# Designing a minibinder for a Bacteroidota transcriptional regulator

The target is a transcriptional regulator from Bacteroidota.

Target sequence: MELRRDVFQAIADPTRRQIIEMLAASDMNMRSVADHFDMSRQAVALHMKVLEACGMLTITRSGREKHCTIIPAKLSEVHAWTEQFRSFWTAKLASLRQLVENGATELPAATVPQPGLHKKRKK

Starting binder: SENARILALSDLIFDKIENVIRNTKSQRKKERFLSEAEEMYEEAFSGGKSPSEALQILINFYEKIKKEQ

Predicted starting complex, target first:
């Protein structure tokens, strides 16, 4: 599984998530997508290009229109990786918590004698 | 891939954070670092952050506690 580096940034934007939802329900041409939003046609086209560049949809010319088709399998890949990434960080925080809590009950390092390098033993 | 690289770098930075906390002598400071790490996690996974942005937040946290230890 190979994800483009912009996929997570691409789907973080609420407008782009809404575009994905619309195209998941049915294929649409570029104009129909743009008409749904209160923004310029150019602004919507930039959002669509971001999604195309990261592999979430395809834009194909059919006659005078550009047709937009979502790639649902790519969404599944992004979700699986995001869960793995979050789960990895959650496990790391748990390890840090154990380290801090165990340190509260562990003997200080000063109770372990070391040869000659530590002058603390002058007693 | 870039995503695999980000995961590997995250692992490396977490190892460095563990070492900072392990080498910190004050239990109160260890507990502060842990609380701040939990806040950092919430920021990194708050709405709209990319994995690259999350990694940068992690790196910034490491640099902060390295200076404070």
């Amino acid at each position: 599984m190979e994800l483009r580096r912009d996929v997570f940034q691409a789907i973080a934007d609420p407008t782009r998530r809404q575009i994905i939802e619309m195209l998941a329900a049915s294929d649409m041409n570029m104009r129909s997508v743009a008409d749904h939003f209160d923004m310029s046609r150019q602004a919507v086209a930039l959002h669509m290009k971001v999604l195309e560049a990261c592999g979430m949809l395809t834009i194909t010319r059919s006659g005078r229109e550009k047709h937009c088709t979502i790639i649902p399998a790519k969404l599944s890949e992004v979700h699986a990786w995001t869960e793995q990434f979050r789960s990895f960080w959650t496990a790391k925080l748990a390890s840090l918590r154990q380290l801090v809590e165990n340190g509260a009950t562990e003997l200080p390092a000063a109770t372990v004698p070391q040869p000659g390098l530590h002058k603390k033993r002058k007693k | 891939s870039e995503n695999a690289r980000i995961l590997a770098l995250s692992d490396l930075i977490f190892d460095k954070i563990e070492n900072v906390i392990r080498n910190t002598k004050s239990q109160r400071k260890k507990e502060r670092f842990l609380s701040e790490a939990e806040e950092m996690y919430e920021e990194a996974f708050s709405g709209g952050k990319s994995p690259s942005e999350a990694l940068q937040i992690l790196i910034n946290f490491y640099e902060k506690i390295k200076k404070e230890q």

All structures and binding outcomes here were predicted by computation, and none was measured.

## The binder's first helix

Round 1 made three mutations in the binder: Asp11Met, Ile17Leu and Leu55Tyr. Asp11 had rested on target Phe88 and formed a salt bridge with Lys92, Ile17 had touched Leu96, and Leu55 had grazed Trp89. With these introduced, predicted affinity fell sharply, and the starting binder remained the working design. Met11 and Leu17 kept the packing and Tyr55 found no steady partner, but target Lys92 lost its bridges to binder positions 11 and 15. The missing charge pairing was a plausible cause, though not an isolated one.

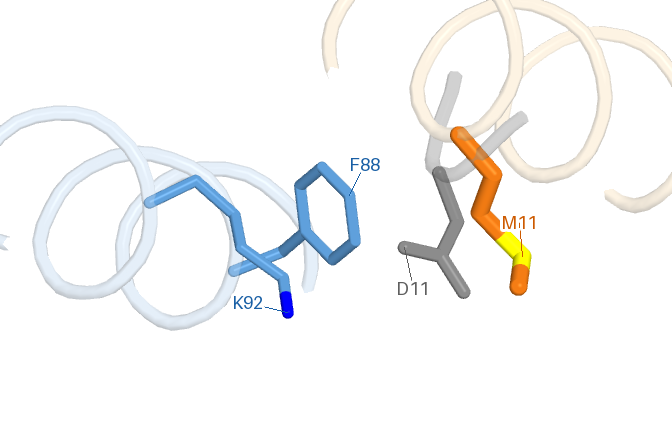
Asp11Met beside target Phe88 and Lys92, with the old side chain gray, the new one orange and target residues blue. Throughout, dashed lines are the polar contacts of just the one model drawn; the text counts only contacts that most of the models share.

Round 2 tried Asn19Ser, at a first-helix position with no steady target contact. Predicted binding came out about equal to the working design's, and the mutation was not kept. Serine also stayed clear of the target, which probably explained the indifference.

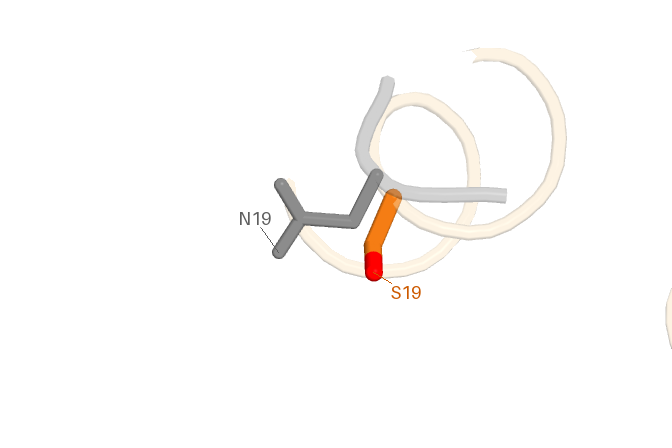
Asn19Ser, with no target residue close enough to draw.

## Around target Trp81 and Trp89

Round 3 combined Asn3Glu, Ser10Thr and Glu38Tyr. Binder Asn3 had lain against target Phe8 and Trp81, Ser10 had brushed Phe85, Phe88 and Trp89, and Glu38, in the second helix, had paired with Arg97. The variant reached parity in predicted affinity and was set aside. Glu3 kept the same neighbors, Thr10 settled against Phe88 and Trp89, and Tyr38 traded the salt bridge for a hydrogen bond to Arg97 and contact with Leu93. Gains and losses may have cancelled.

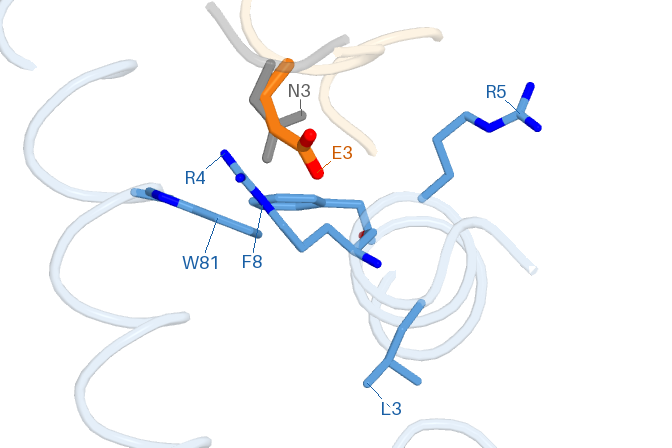
Asn3Glu near target Arg4, Arg5, Phe8 and Trp81.

Round 4 paired Phe45Ile with Ala54Met. Binder Phe45 had covered target Phe85, Arg86 and Trp89, while Ala54, in the third helix, had touched Phe85 and Trp89. Modelled affinity held steady, and neither mutation was retained. Ile45 only skimmed Arg86, whereas Met54 met both aromatic rings, so the longer methionine may have compensated for the lost phenylalanine.

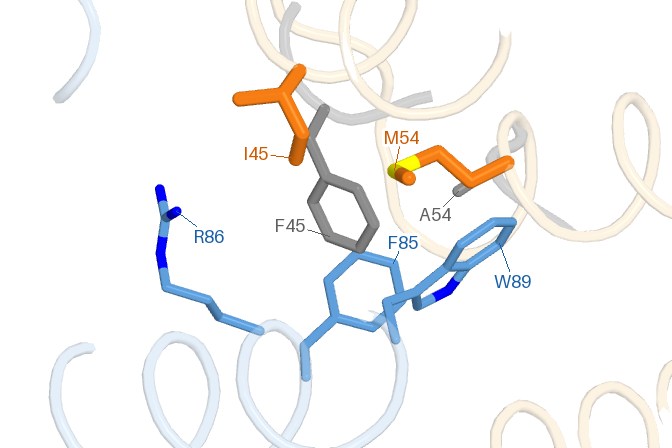
Ala54Met and Phe45Ile by target Phe85, Arg86 and Trp89, with the old binder laid onto the new pose.

Round 5 tested Asn3Ala alone, where the binder's asparagine had met target Phe8 and Trp81. Predicted binding came out stronger, and this became the working design. Ala3 kept both partners, and neighboring binder Glu2 now reached Phe8. A small, helix-favoring methyl group probably suited these aromatic rings better than a polar amide did.

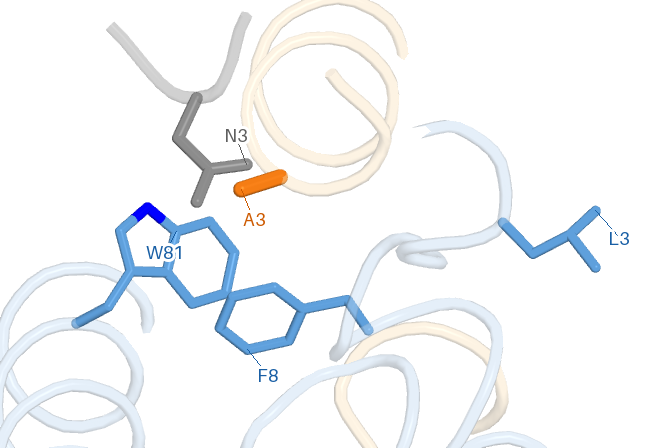
Asn3Ala beside target Leu3, Phe8 and Trp81.

Round 6 brought Glu36Asp and Tyr41Gln to the second helix. Glu36 had no steady target contact, while Tyr41 had lain against target Arg86, Trp89 and Leu93 and hydrogen-bonded to Thr90. The variant gained predicted affinity, and both mutations were carried forward. Gln41 preserved the Thr90 bond and the Trp89 and Leu93 contacts, and binder Ser10 settled onto Phe85 and Phe88. Asp36 made no steady contact, so a better fit of the slimmer glutamine was the likelier explanation, though it was not tested alone.

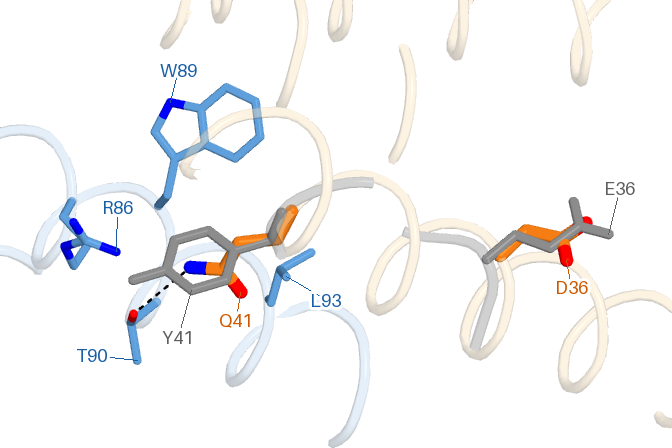
Tyr41Gln and Glu36Asp, with target Arg86, Trp89, Thr90 and Leu93.

## Target Phe8, Phe85 and Phe88

Round 7 introduced Glu2Phe and Asp11Asn. Binder Glu2 had touched target Asp6, Phe8 and Gln9, with a backbone hydrogen bond to Asp6, and Asp11 had held Phe88 and Lys92. Computed affinity fell, so the working design stood. Phe2 retained only Phe8, and Asn11 reduced the Lys92 salt bridge to a hydrogen bond. Either loss of polar anchoring could have mattered, even though binder Asp15 picked up a bridge to Lys92.

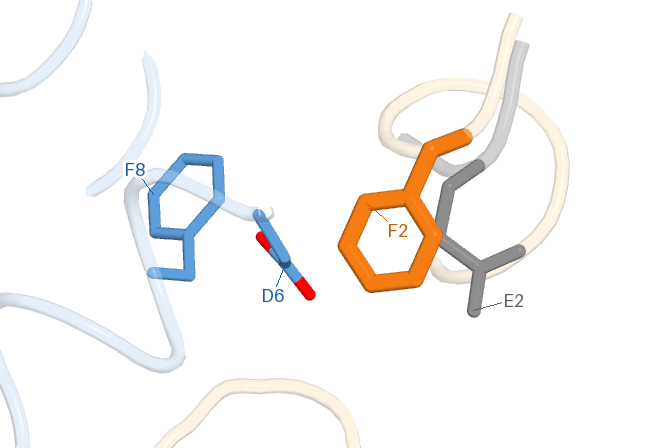
Glu2Phe near target Asp6 and Phe8, with the old binder laid onto the new pose.

Round 8 combined Asp11Phe, Phe14Ala and Gln41Tyr. Binder Asp11 and Phe14 had shared target Phe88 and Lys92, Phe14 had also reached Trp89, and Gln41 had contacted Trp89, Thr90 and Leu93. Binding was predicted to be weaker, and the mutations were dropped. The pose shifted, Phe11 could not pair with Lys92, and Tyr41 touched Thr90 without a hydrogen bond. Ala14 kept its neighbors but offered them less surface, so all three mutations were suspects.

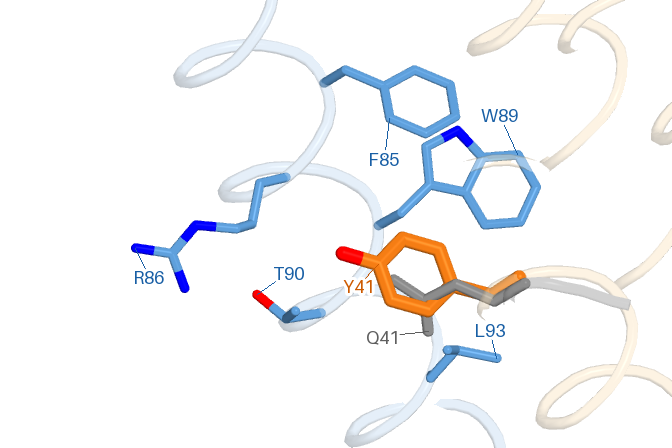
Gln41Tyr among target Phe85, Arg86, Trp89, Thr90 and Leu93, with the old binder laid onto the new pose.

Round 9 tried Ile6Tyr and Glu38Asp. Binder Ile6 had nestled against target Trp81 and Phe85, and Glu38 had bridged to Arg97. The variant lost predicted affinity and was discarded. Both new residues kept those partners, but contacts rearranged along the first helix, where Phe14 left target Phe88 and Ile21 left Leu99. The bulkier tyrosine may have nudged that helix, although the shorter aspartate could also have contributed.

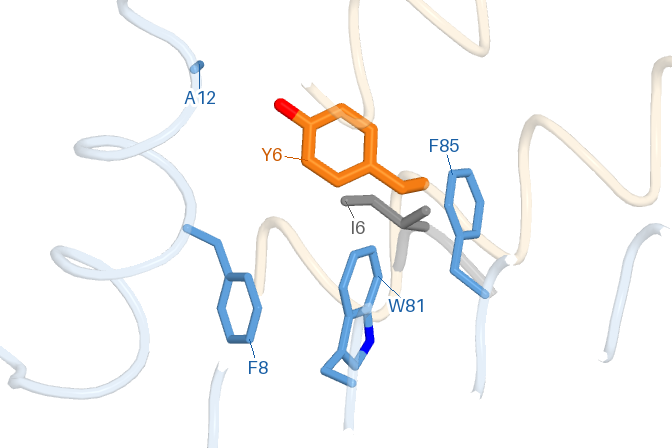
Ile6Tyr beside target Phe8, Ala12, Trp81 and Phe85.

Round 10 made the single mutation Arg5Tyr, at a first-helix residue with no steady hold on the target. Modelled affinity fell, and arginine stayed. Tyr5 had no steady partner either, while binder Glu2 lost target Phe8 and Ser50 lost Arg17. Direct contacts did not explain the result, which suggested an indirect effect on how the binder sat.

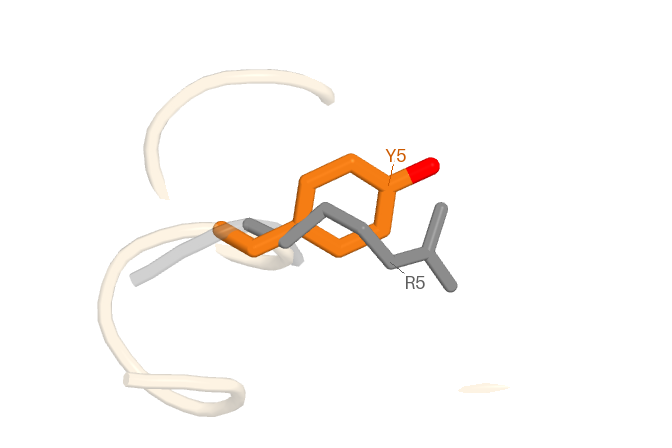
Arg5Tyr, with the old binder laid onto the new pose and no target residue near enough to draw.

## The second helix and the target's Phe85–Val100 stretch

Round 11 combined Glu18Phe, Lys30Phe and Phe45Asp. These binder residues had touched target Leu96, Val100 and the Phe85–Arg86–Trp89 patch, respectively. Predicted binding came out far weaker, and nothing was kept. The binder adopted a different pose, with Phe18 on target Trp81 and Thr82, Phe30 on Ile11, Ala12 and Arg17, and Asp45 on Phe88. Placing a charge against the aromatic patch while adding hydrophobic rings elsewhere probably undermined the original arrangement.

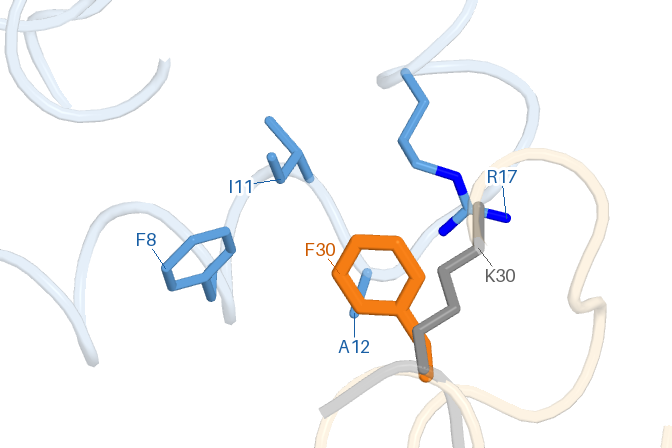
Lys30Phe near target Phe8, Ile11, Ala12 and Arg17, with the old binder laid onto the new pose.

Round 12 paired Leu34Met with Ala44Leu. Binder Leu34 had sat among target Leu96, Arg97 and Val100, and Ala44 against Trp89. The variant suffered a large loss in predicted affinity and was rejected. Both replacements kept their partners, yet distant binder Glu2 lost its hold on target Asp6, Phe8 and Gln9. Leucine may have been too large beside Trp89 and tilted the binder, but Met34 could not be ruled out.

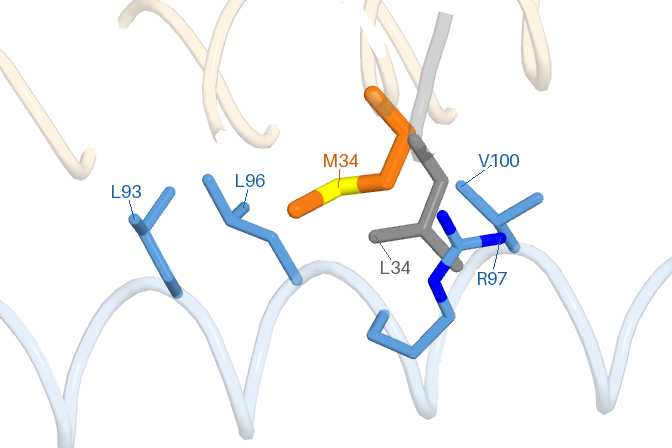
Leu34Met among target Leu93, Leu96, Arg97 and Val100.

Round 13 introduced Ile6Ala, Ala37Trp and Gln41Phe. Binder Ile6 had contacted target Trp81 and Phe85, Ala37 had grazed Leu93, and Gln41 had touched Trp89 and Leu93 while bonding to Thr90. Computed affinity fell steeply, leaving the working design unchanged. Trp37 reached Lys92, Leu93 and Leu96, but Ala6 scarcely met Phe85, and Phe41 kept only Trp89. The added bulk apparently could not make up for the lost packing and hydrogen bond, and may itself have crowded the interface.

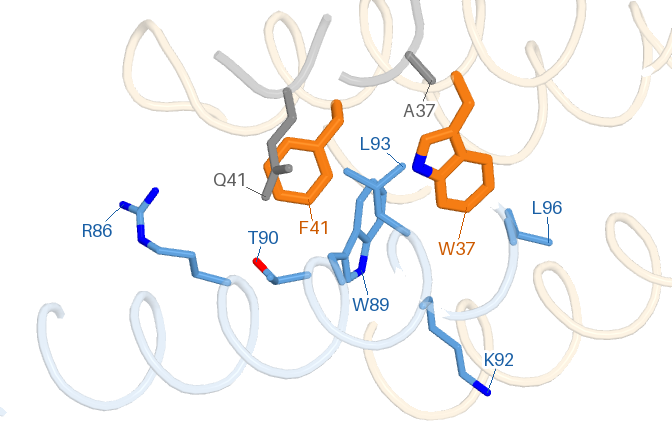
Gln41Phe and Ala37Trp by target Arg86, Trp89, Thr90, Lys92, Leu93 and Leu96.

## The ends of the interface

Round 14 combined Ile21Leu, Met40Val and Glu53Asp, one in each binder helix. Ile21 had touched target Leu96 and Leu99, Met40 had touched Trp89, and Glu53 had formed a salt bridge with Arg17. Predicted binding came out stronger, and all three entered the working design. Each new residue kept the same partners, so the contacts alone did not explain the gain. A subtly better fit was plausible, but no single mutation could be credited.

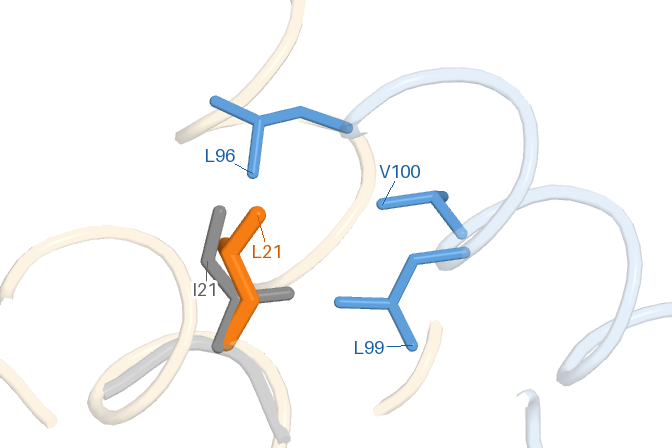
Ile21Leu beside target Leu96, Leu99 and Val100.

Round 15 tested Ser52Thr, where the serine in the binder's third helix had brushed target Ala12. The variant showed parity in predicted affinity and was not adopted. Thr52 made firmer contact with Ala12, but an extra methyl group at the rim seemed to add little.

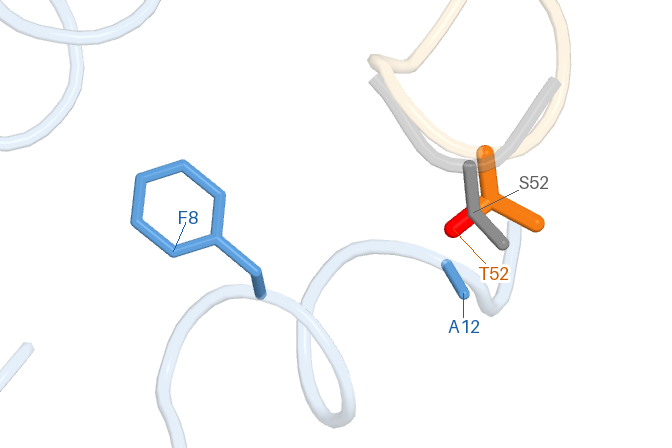
Ser52Thr near target Phe8 and Ala12.

Round 16 made Ala3Phe along with the reversions Leu21Ile and Asp53Glu. Binder Ala3 had met target Phe8 and Trp81, Leu21 had met Leu96 and Leu99, and Asp53 had paired with Arg17. Modelled affinity fell sharply, and the mutations were dropped. Ile21 kept its partners, but Glu53 lost the bridge. Phe3 additionally reached Phe85, while binder Ile6 left Trp81 and Glu2 left Phe8 and Gln9, lying near the like-charged target Asp6. The large ring probably displaced the helix tip, though the reversions may have shared the cost.

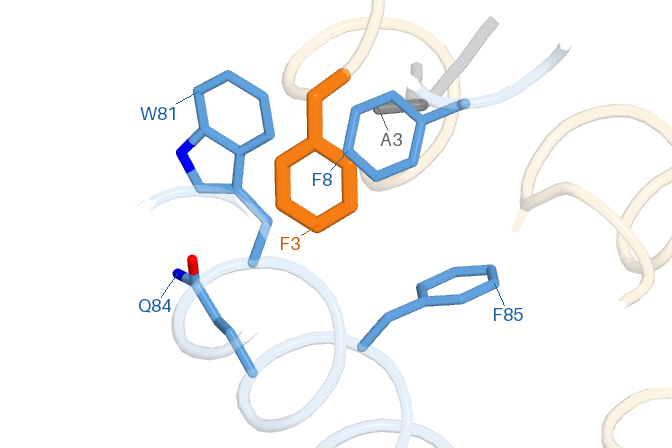
Ala3Phe among target Phe8, Trp81, Gln84 and Phe85.

Round 17 paired Ala3Pro with Arg22Lys, at opposite ends of the first helix. Ala3 had rested on target Phe8 and Trp81, and Arg22 on Leu99. Binding was predicted to be far weaker, so neither was kept. Both replacements held their partners, but binder Glu2 lost target Gln9 and Ile6 lost Trp81. Proline's rigid ring may have reshaped the helix start, although the lysine's role was not separated.

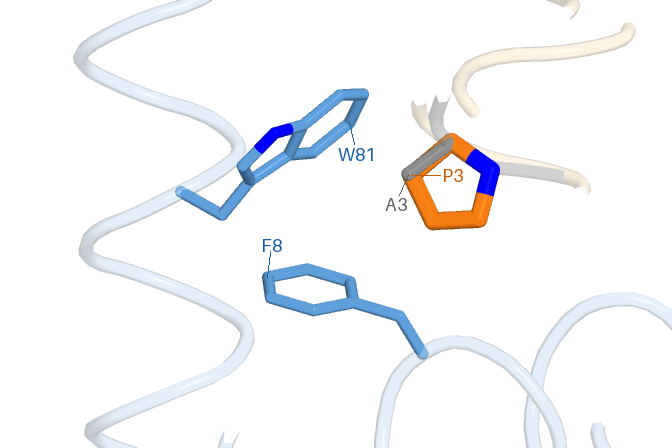
Ala3Pro beside target Phe8 and Trp81, with the old binder laid onto the new pose.

## The resulting design

The best design came from round 14 and carried Asn3Ala, Ile21Leu, Glu36Asp, Met40Val, Tyr41Gln and Glu53Asp. It was predicted to bind far better than the starting binder, with a confidently modelled interface.

Final binder: SEAARILALSDLIFDKIENVLRNTKSQRKKERFLSDAEEVQEEAFSGGKSPSDALQILINFYEKIKKEQ

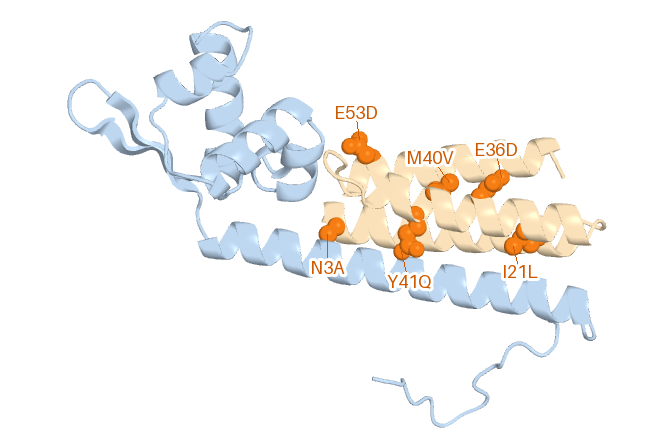
The whole final complex, with the target pale blue, the binder pale orange and side chains differing from the start as orange spheres.

## What the target wants

The predictions favored close hydrophobic packing along the target helix bearing Trp81, Phe85, Phe88, Trp89, Leu93, Leu96 and Leu99. Binder Ile6, Leu7, Phe14, Phe45 and Pro51 covered the aromatic part, Val40, Ala44 and Leu58 helped surround Trp89, and Leu21 and Leu34 met the aliphatic end. The clearest preference, isolated by a single mutation, was for alanine at binder position 3, against target Phe8 and Trp81.

Around that core, the predictions favored specific polar partners: binder Asp11 for target Lys92, Gln41 for Thr90, and Asp53 for Arg17. Binder position 38 needed less precision, since a variant with tyrosine bonding to Arg97 matched one with glutamate. Binder Glu2's contacts with target Asp6, Phe8 and Gln9 eroded in many variants predicted to be weaker, making them a useful check on the pose.

The predictions disfavored replacing binder Arg5 with tyrosine, despite its lack of steady contact. On less certain evidence from combined mutations, they also argued against phenylalanine or proline at position 3, tyrosine or alanine at 6, a neutral residue at 11, extra bulk at 37 or 44, an aromatic ring at 41, and aspartate at 45. Overall, they favored modest side chains that fitted closely and preserved the polar contacts over larger ones that merely touched more of the target.